The starting design was a 121-residue nanobody that sat with all three CDR loops against its target, a YCII-related domain-containing protein from Dickeya.

The nanobody began as: ELQLVESGGGLVQAGGSLTVSCAASGSIDDLNSVGWSRQAPGKERELVAEIYMFDFIYYADTVKGRFTISRDNAKNTLYLQMNSLKPEDTAMYYCAAIYYDEERRGKDDYWGQGTQVTVSG

The target sequence was: MLHAITLEYSSTKHELEKHIDAHKKWLADNIKQGRVVFAGPLEDGTGGFILAYASDSAAVTAALSDDPFVNLGLVRVDIKTIEPAICSGHFYAGWAGDAKAL

Numbering here is sequential along each chain, with no antibody scheme. CDR1 met target Lys13 and Gly45. CDR2 lay against target Pro41 and set its Phe54 into a largely hydrophobic patch, while CDR3 reached target Glu8, Asp44 and Arg76. Every structure and outcome was computed: a score for the predicted interface, rather than an experiment, decided each comparison.

The first variant carried p.Glu102Pro in CDR3, where the glutamate had rested on target Ser10, Ser11 and Thr12 and made a backbone hydrogen bond to target Arg76. It was superior by the score and became the best design so far. Proline kept all of those contacts except Thr12. Its ring restricts the backbone, which may have steadied the loop in this version of the binder.

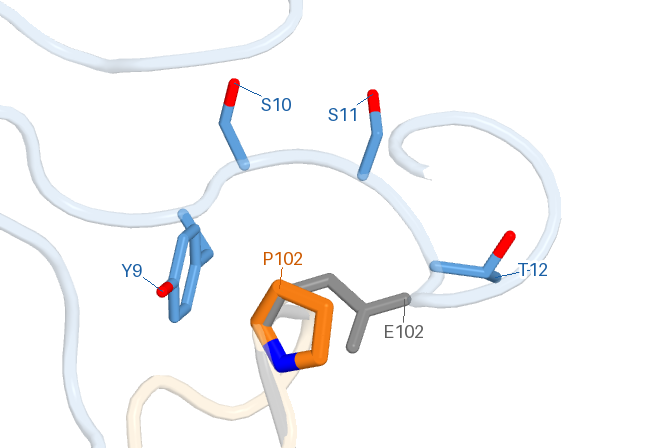
The substitution p.Glu102Pro is shown with the old side chain in gray, the new one in orange and target residues Tyr9 to Thr12 in blue. The close-ups each come from a single predicted structure, whose polar contacts are dashed; the text follows the consensus of the predictions, so the two can differ.

Next came p.Asp29Trp with p.Tyr52Gln. Asp29 in CDR1 had formed a salt bridge and a backbone hydrogen bond with target Lys13, and Tyr52 in CDR2 had lain against target Pro41 and Glu43. The pair proved inferior and was dropped. Tryptophan kept the backbone bond and leaned on the lysine, while glutamine hydrogen-bonded to the backbone of target Leu42 and Glu43. Either the lost salt bridge or a polar group beside the target's proline could have been responsible.

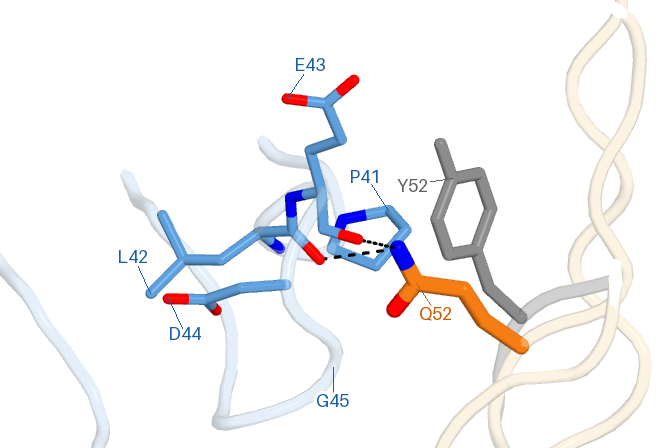
Here p.Tyr52Gln appears beside target Pro41 to Gly45.

Another variant combined p.Asp29Ile, again at the partner of target Lys13, with p.Tyr100Asn in CDR3. Tyr100 had hydrogen-bonded to target Glu8 and pressed against both it and Thr46. By the score this was far inferior, and the binder could not be placed reliably. Removing a salt bridge and a broad aromatic contact together was probably too much, though their costs could not be separated.

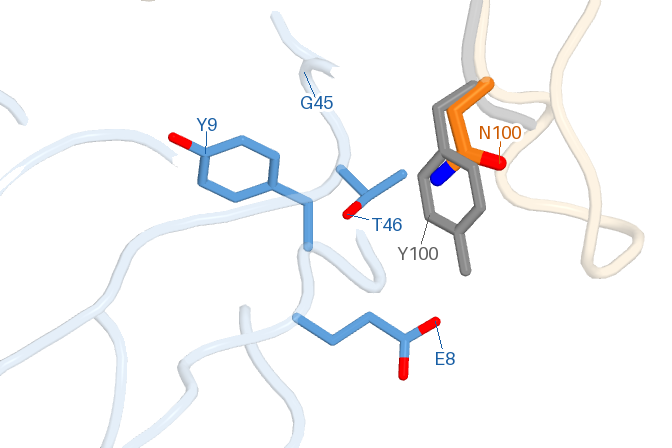
The site of p.Tyr100Asn is drawn with target Glu8, Tyr9, Gly45 and Thr46.

Then p.Ser33Val was paired with p.Phe56Tyr. Ser33 in CDR1 had lacked a consistent partner, and Phe56 in CDR2 had been touching target Lys24 and Pro41. The result was superior, and both substitutions were carried forward. Valine grazed target Glu43 and Gly45, tyrosine stayed on target Pro41, and binder Glu50 came near the like charge of target Glu43. These contacts did not readily explain the gain; the branched valine may have helped shape the loop.

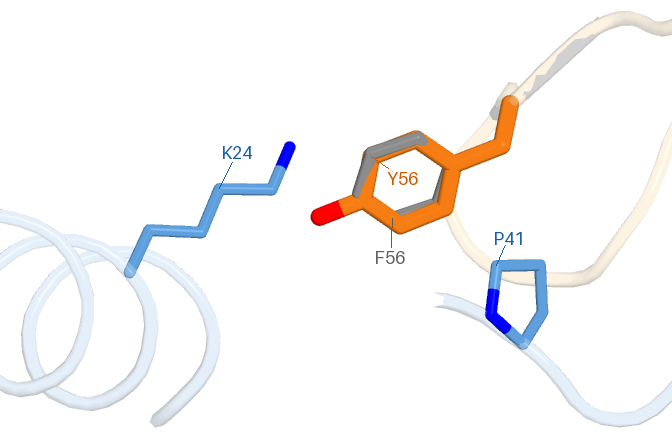
Target Lys24 and Pro41 are shown around p.Phe56Tyr.

On that background came p.Tyr52Val and p.Pro102Ser, replacing the ring over target Pro41 and Glu43 and the proline beside target Ser10 and Ser11. The score was essentially unchanged, and neither was kept. Valine reached only Pro41. Serine touched Ser10, hydrogen-bonded to the backbone of Ser11 and retained the bond to target Arg76, while binder Lys107 gained a salt bridge with target Asp44. New polar contacts may have offset the reduced packing.

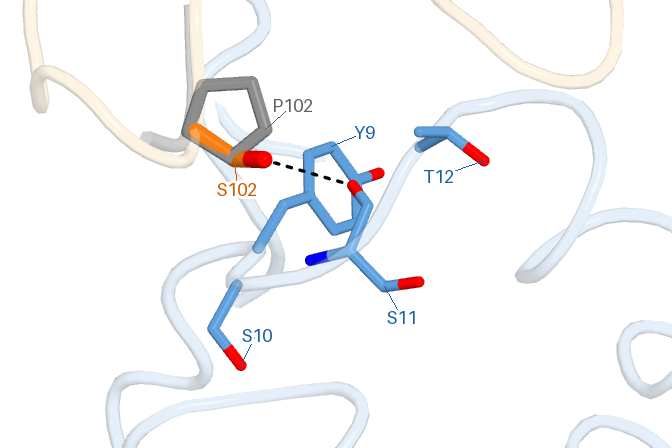
This view shows p.Pro102Ser beside target Tyr9 to Thr12.

The following variant joined p.Phe54Lys to p.Lys107Arg. Phe54 had nestled among target Tyr9, Leu16, Glu17, Ile20 and Phe69, and Lys107 in CDR3 had lain against target Asp44. It scored as far inferior, with no dependable placement on the target. Burying a charge among hydrophobic side chains is costly, so the new lysine was the likelier cause, although it was not tested alone.

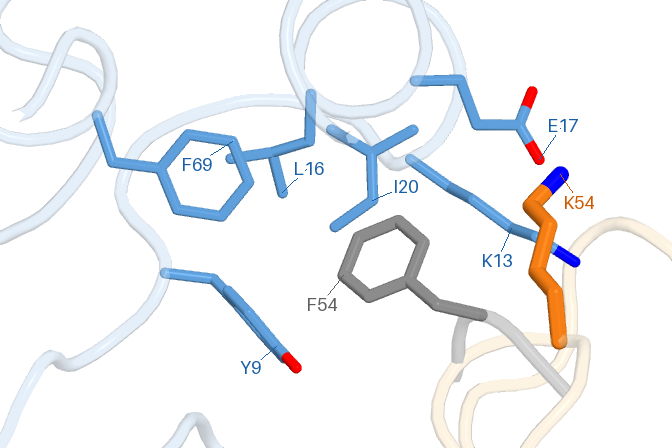
Laid onto the earlier design's pose, p.Phe54Lys is shown among target Tyr9, Leu16, Ile20 and Phe69.

In another pairing, p.Tyr52Gly removed the side chain over target Pro41 and Glu43, and p.Arg105Glu reversed a CDR3 charge. Arg105 had formed a salt bridge with target Glu8 while lying against the similarly charged target Arg76. This variant came out level with the best design so far and was set aside. Glycine made no lasting contact, and glutamate formed a salt bridge with Arg76, which lost its bond to binder Pro102. Binder Leu31, Val33 and Met53 picked up contacts with target Lys13, Asp44 and Gly45, respectively, so gains and losses plausibly cancelled.

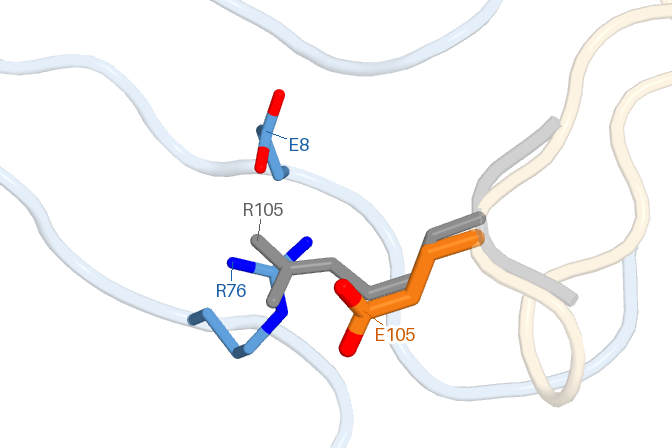
Target Glu8 and Arg76 are drawn with p.Arg105Glu.

The substitution p.Tyr100Asn then returned alongside p.Asn32Leu. Asn32 in CDR1 had sat against target Gly45 and hydrogen-bonded to its backbone, while Tyr100 had covered target Glu8 and Thr46. The combination was far inferior by the score, and its pose was uncertain. Leucine's side chain cannot hydrogen-bond, and asparagine lacks tyrosine's reach, so both changes may have loosened the hold on this target loop.

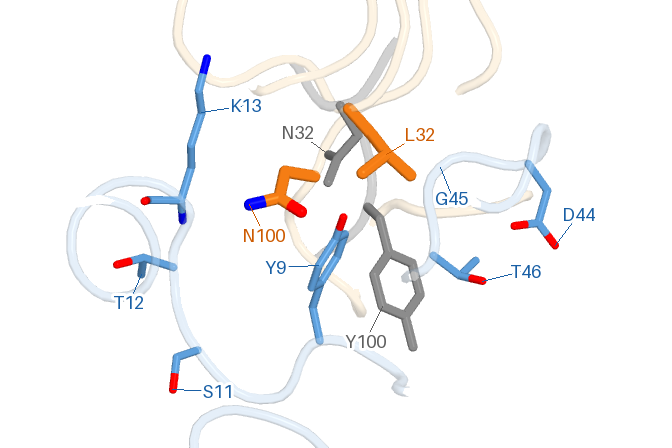
Both p.Tyr100Asn and p.Asn32Leu are superimposed on the earlier design's pose, with target residues including Tyr9, Gly45 and Thr46.

With p.Pro102Glu, the proline beside target Ser10 and Ser11 went back to the starting residue. The score barely moved, and proline stayed. Glutamate regained target Thr12 but lacked the backbone bond to target Arg76. Proline's earlier advantage therefore seemed to depend on the surrounding sequence.

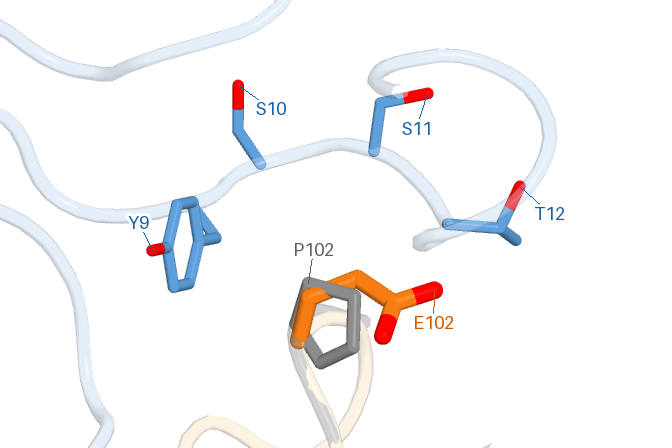
The reversion p.Pro102Glu is shown with target Tyr9 to Thr12.

In CDR2, p.Met53Leu replaced a methionine that had contacted target Tyr9 and Lys13. It was comparable by the score and was not adopted. Leucine touched the same two residues, although binder Phe54 lost its contact with Tyr9. A hydrophobic side chain of similar size apparently did the same job.

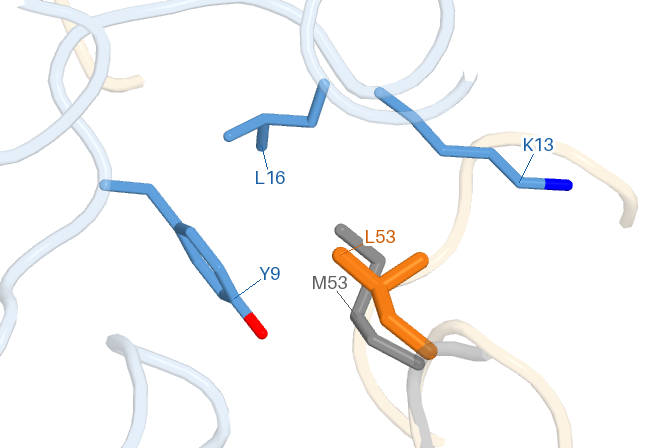
Target Tyr9, Lys13 and Leu16 surround p.Met53Leu.

One position earlier, p.Tyr52Asn exchanged the ring on target Pro41 and Glu43 for a short amide. This single substitution was far inferior. Asparagine only brushed Pro41, and new bonds from binder Met53 to target Lys13 and from binder Lys107 to target Asp44 did not compensate. Since glycine had been tolerated, albeit with a second substitution, lost packing seemed an incomplete explanation. The amide may have been shielded from water without finding a partner.

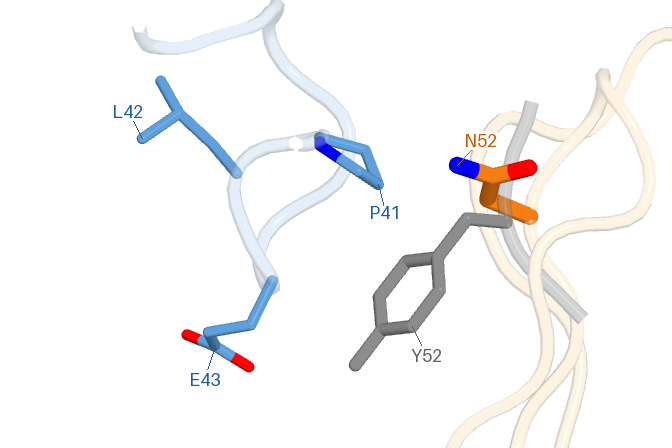
The change p.Tyr52Asn is seen against target Pro41, Leu42 and Glu43.

Next, p.Phe54Tyr added a hydroxyl to the ring that sat among target Tyr9, Leu16, Glu17, Ile20 and Phe69. The variant was inferior by a wide margin. Tyrosine retained only Ile20 and Phe69, and binder Lys107 lost touch with target Asp44. The patch probably offered neither room nor a partner for the hydroxyl.

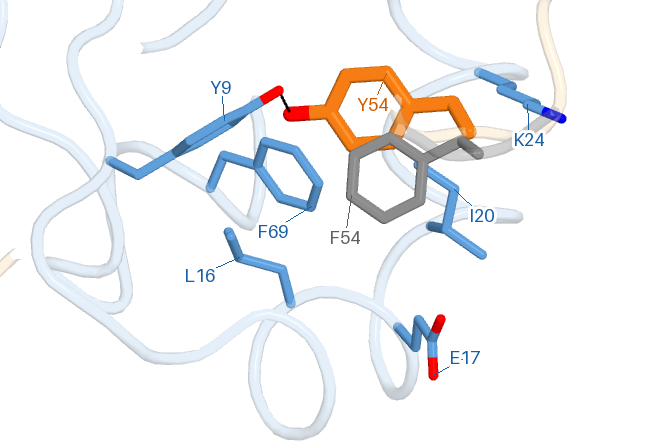
Here p.Phe54Tyr is drawn with target Tyr9, Leu16, Glu17, Ile20, Lys24 and Phe69.

A further variant carried p.Asn32Asp and p.Pro102Phe, altering the asparagine bonded to target Gly45 and the proline against target Ser10 and Ser11. The score rated it far inferior, and no trustworthy pose emerged. Aspartate may have been repelled near target Glu43 and Asp44, or phenylalanine may have been too bulky for its site.

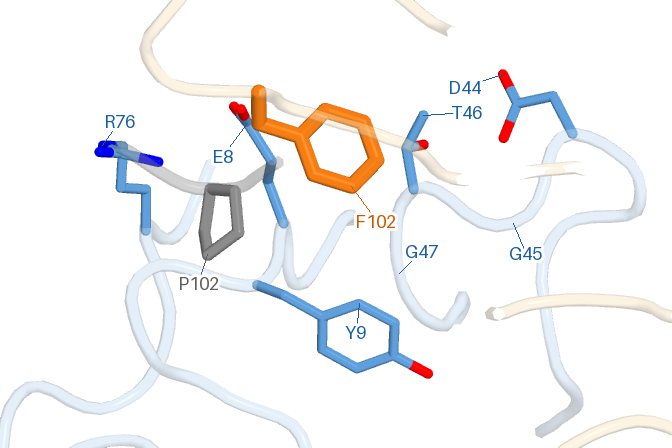
Placed on the earlier design's pose, p.Pro102Phe is shown with target residues including Glu8, Tyr9 and Arg76.

Then p.Asn32Thr and p.Phe54Trp changed the partner of target Gly45 and the ring in the hydrophobic patch. Together they were far inferior, leaving the binder's position unresolved. Threonine may have fallen short of the target backbone, and tryptophan may have overfilled the patch, but neither effect was isolated.

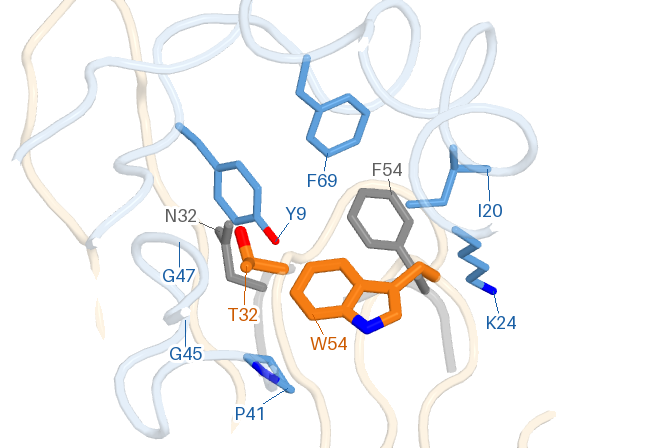
The substitutions p.Phe54Trp and p.Asn32Thr appear with target residues including Tyr9, Ile20, Gly45 and Phe69.

The pair p.Met53Trp and p.Ile98Asn replaced the methionine on target Tyr9 and Lys13 and a CDR3 isoleucine that had rested on target Asp44. This variant was greatly inferior by the score, and the prediction offered no convincing arrangement. Crowding by tryptophan and loss of the isoleucine's packing were both plausible causes.

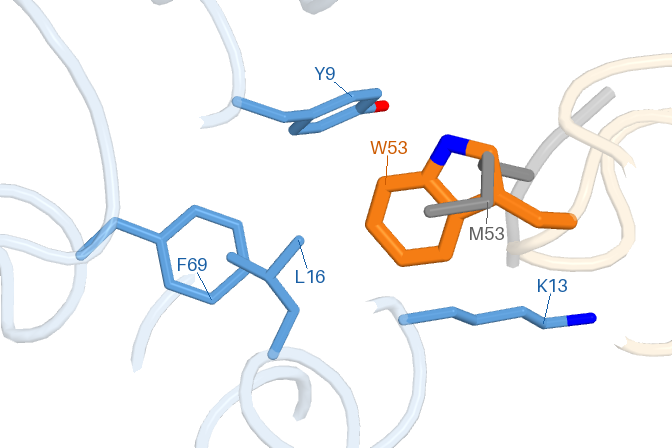
Overlaid on the earlier design's pose, p.Met53Trp is drawn with target Tyr9, Lys13, Leu16 and Phe69.

Another variant combined p.Tyr52Leu with p.Gly106Lys. Tyr52 had lain on target Pro41 and Glu43, whereas Gly106 in CDR3 had no regular contact with the target. The pair was superior by the score, and both were kept. Leucine preserved the tyrosine's two contacts, lysine found no stable partner, and binder Leu31 gained a backbone hydrogen bond to target Lys13. Leucine may have fitted the proline surface better, or lysine may have acted indirectly through loop shape or charge.

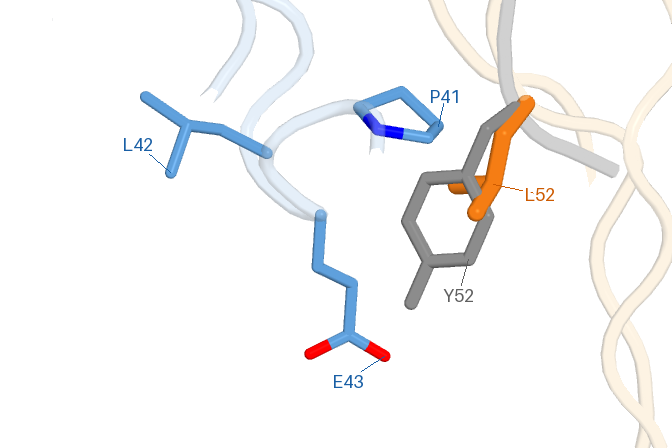
Target Pro41, Leu42 and Glu43 are shown beside p.Tyr52Leu.

That variant was the best overall, far superior to the start by the score and with a confidently predicted interface. It carried p.Ser33Val, p.Tyr52Leu, p.Phe56Tyr, p.Glu102Pro and p.Gly106Lys.

Its sequence was: ELQLVESGGGLVQAGGSLTVSCAASGSIDDLNVVGWSRQAPGKERELVAEILMFDYIYYADTVKGRFTISRDNAKNTLYLQMNSLKPEDTAMYYCAAIYYDPERRKKDDYWGQGTQVTVSG

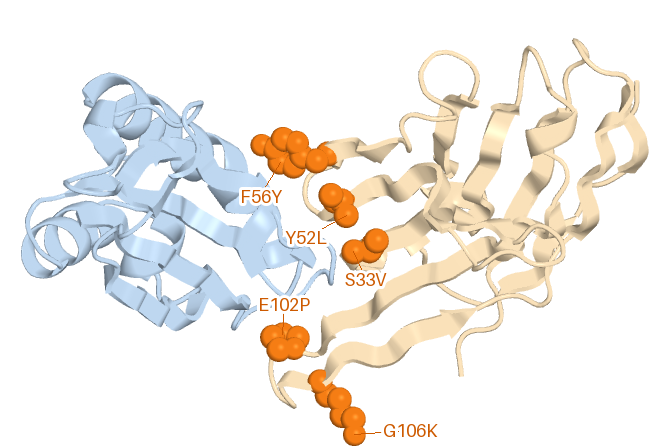
The whole final complex shows the target in pale blue, the binder in pale orange and the side chains that differ from the start as orange spheres.

So what did this target want from a binder? Most clearly, the predictions favored phenylalanine at position 54, in the patch around target Leu16, Ile20 and Phe69, where even an added hydroxyl was costly. Beside it they accepted methionine or leucine at 53, and the best design covered target Pro41 with leucine at 52 and an aromatic ring at 56. They also appeared to favor keeping binder Asp29 on target Lys13, Asn32 on target Gly45, Ile98 on target Asp44 and Tyr100 on target Glu8, although that evidence came entirely from paired substitutions. Binder position 102 was more forgiving, accommodating proline, glutamate or serine. The predictions argued against a polar amide at 52 and, less directly, against a charge at 54 or tryptophan at 53 or 54.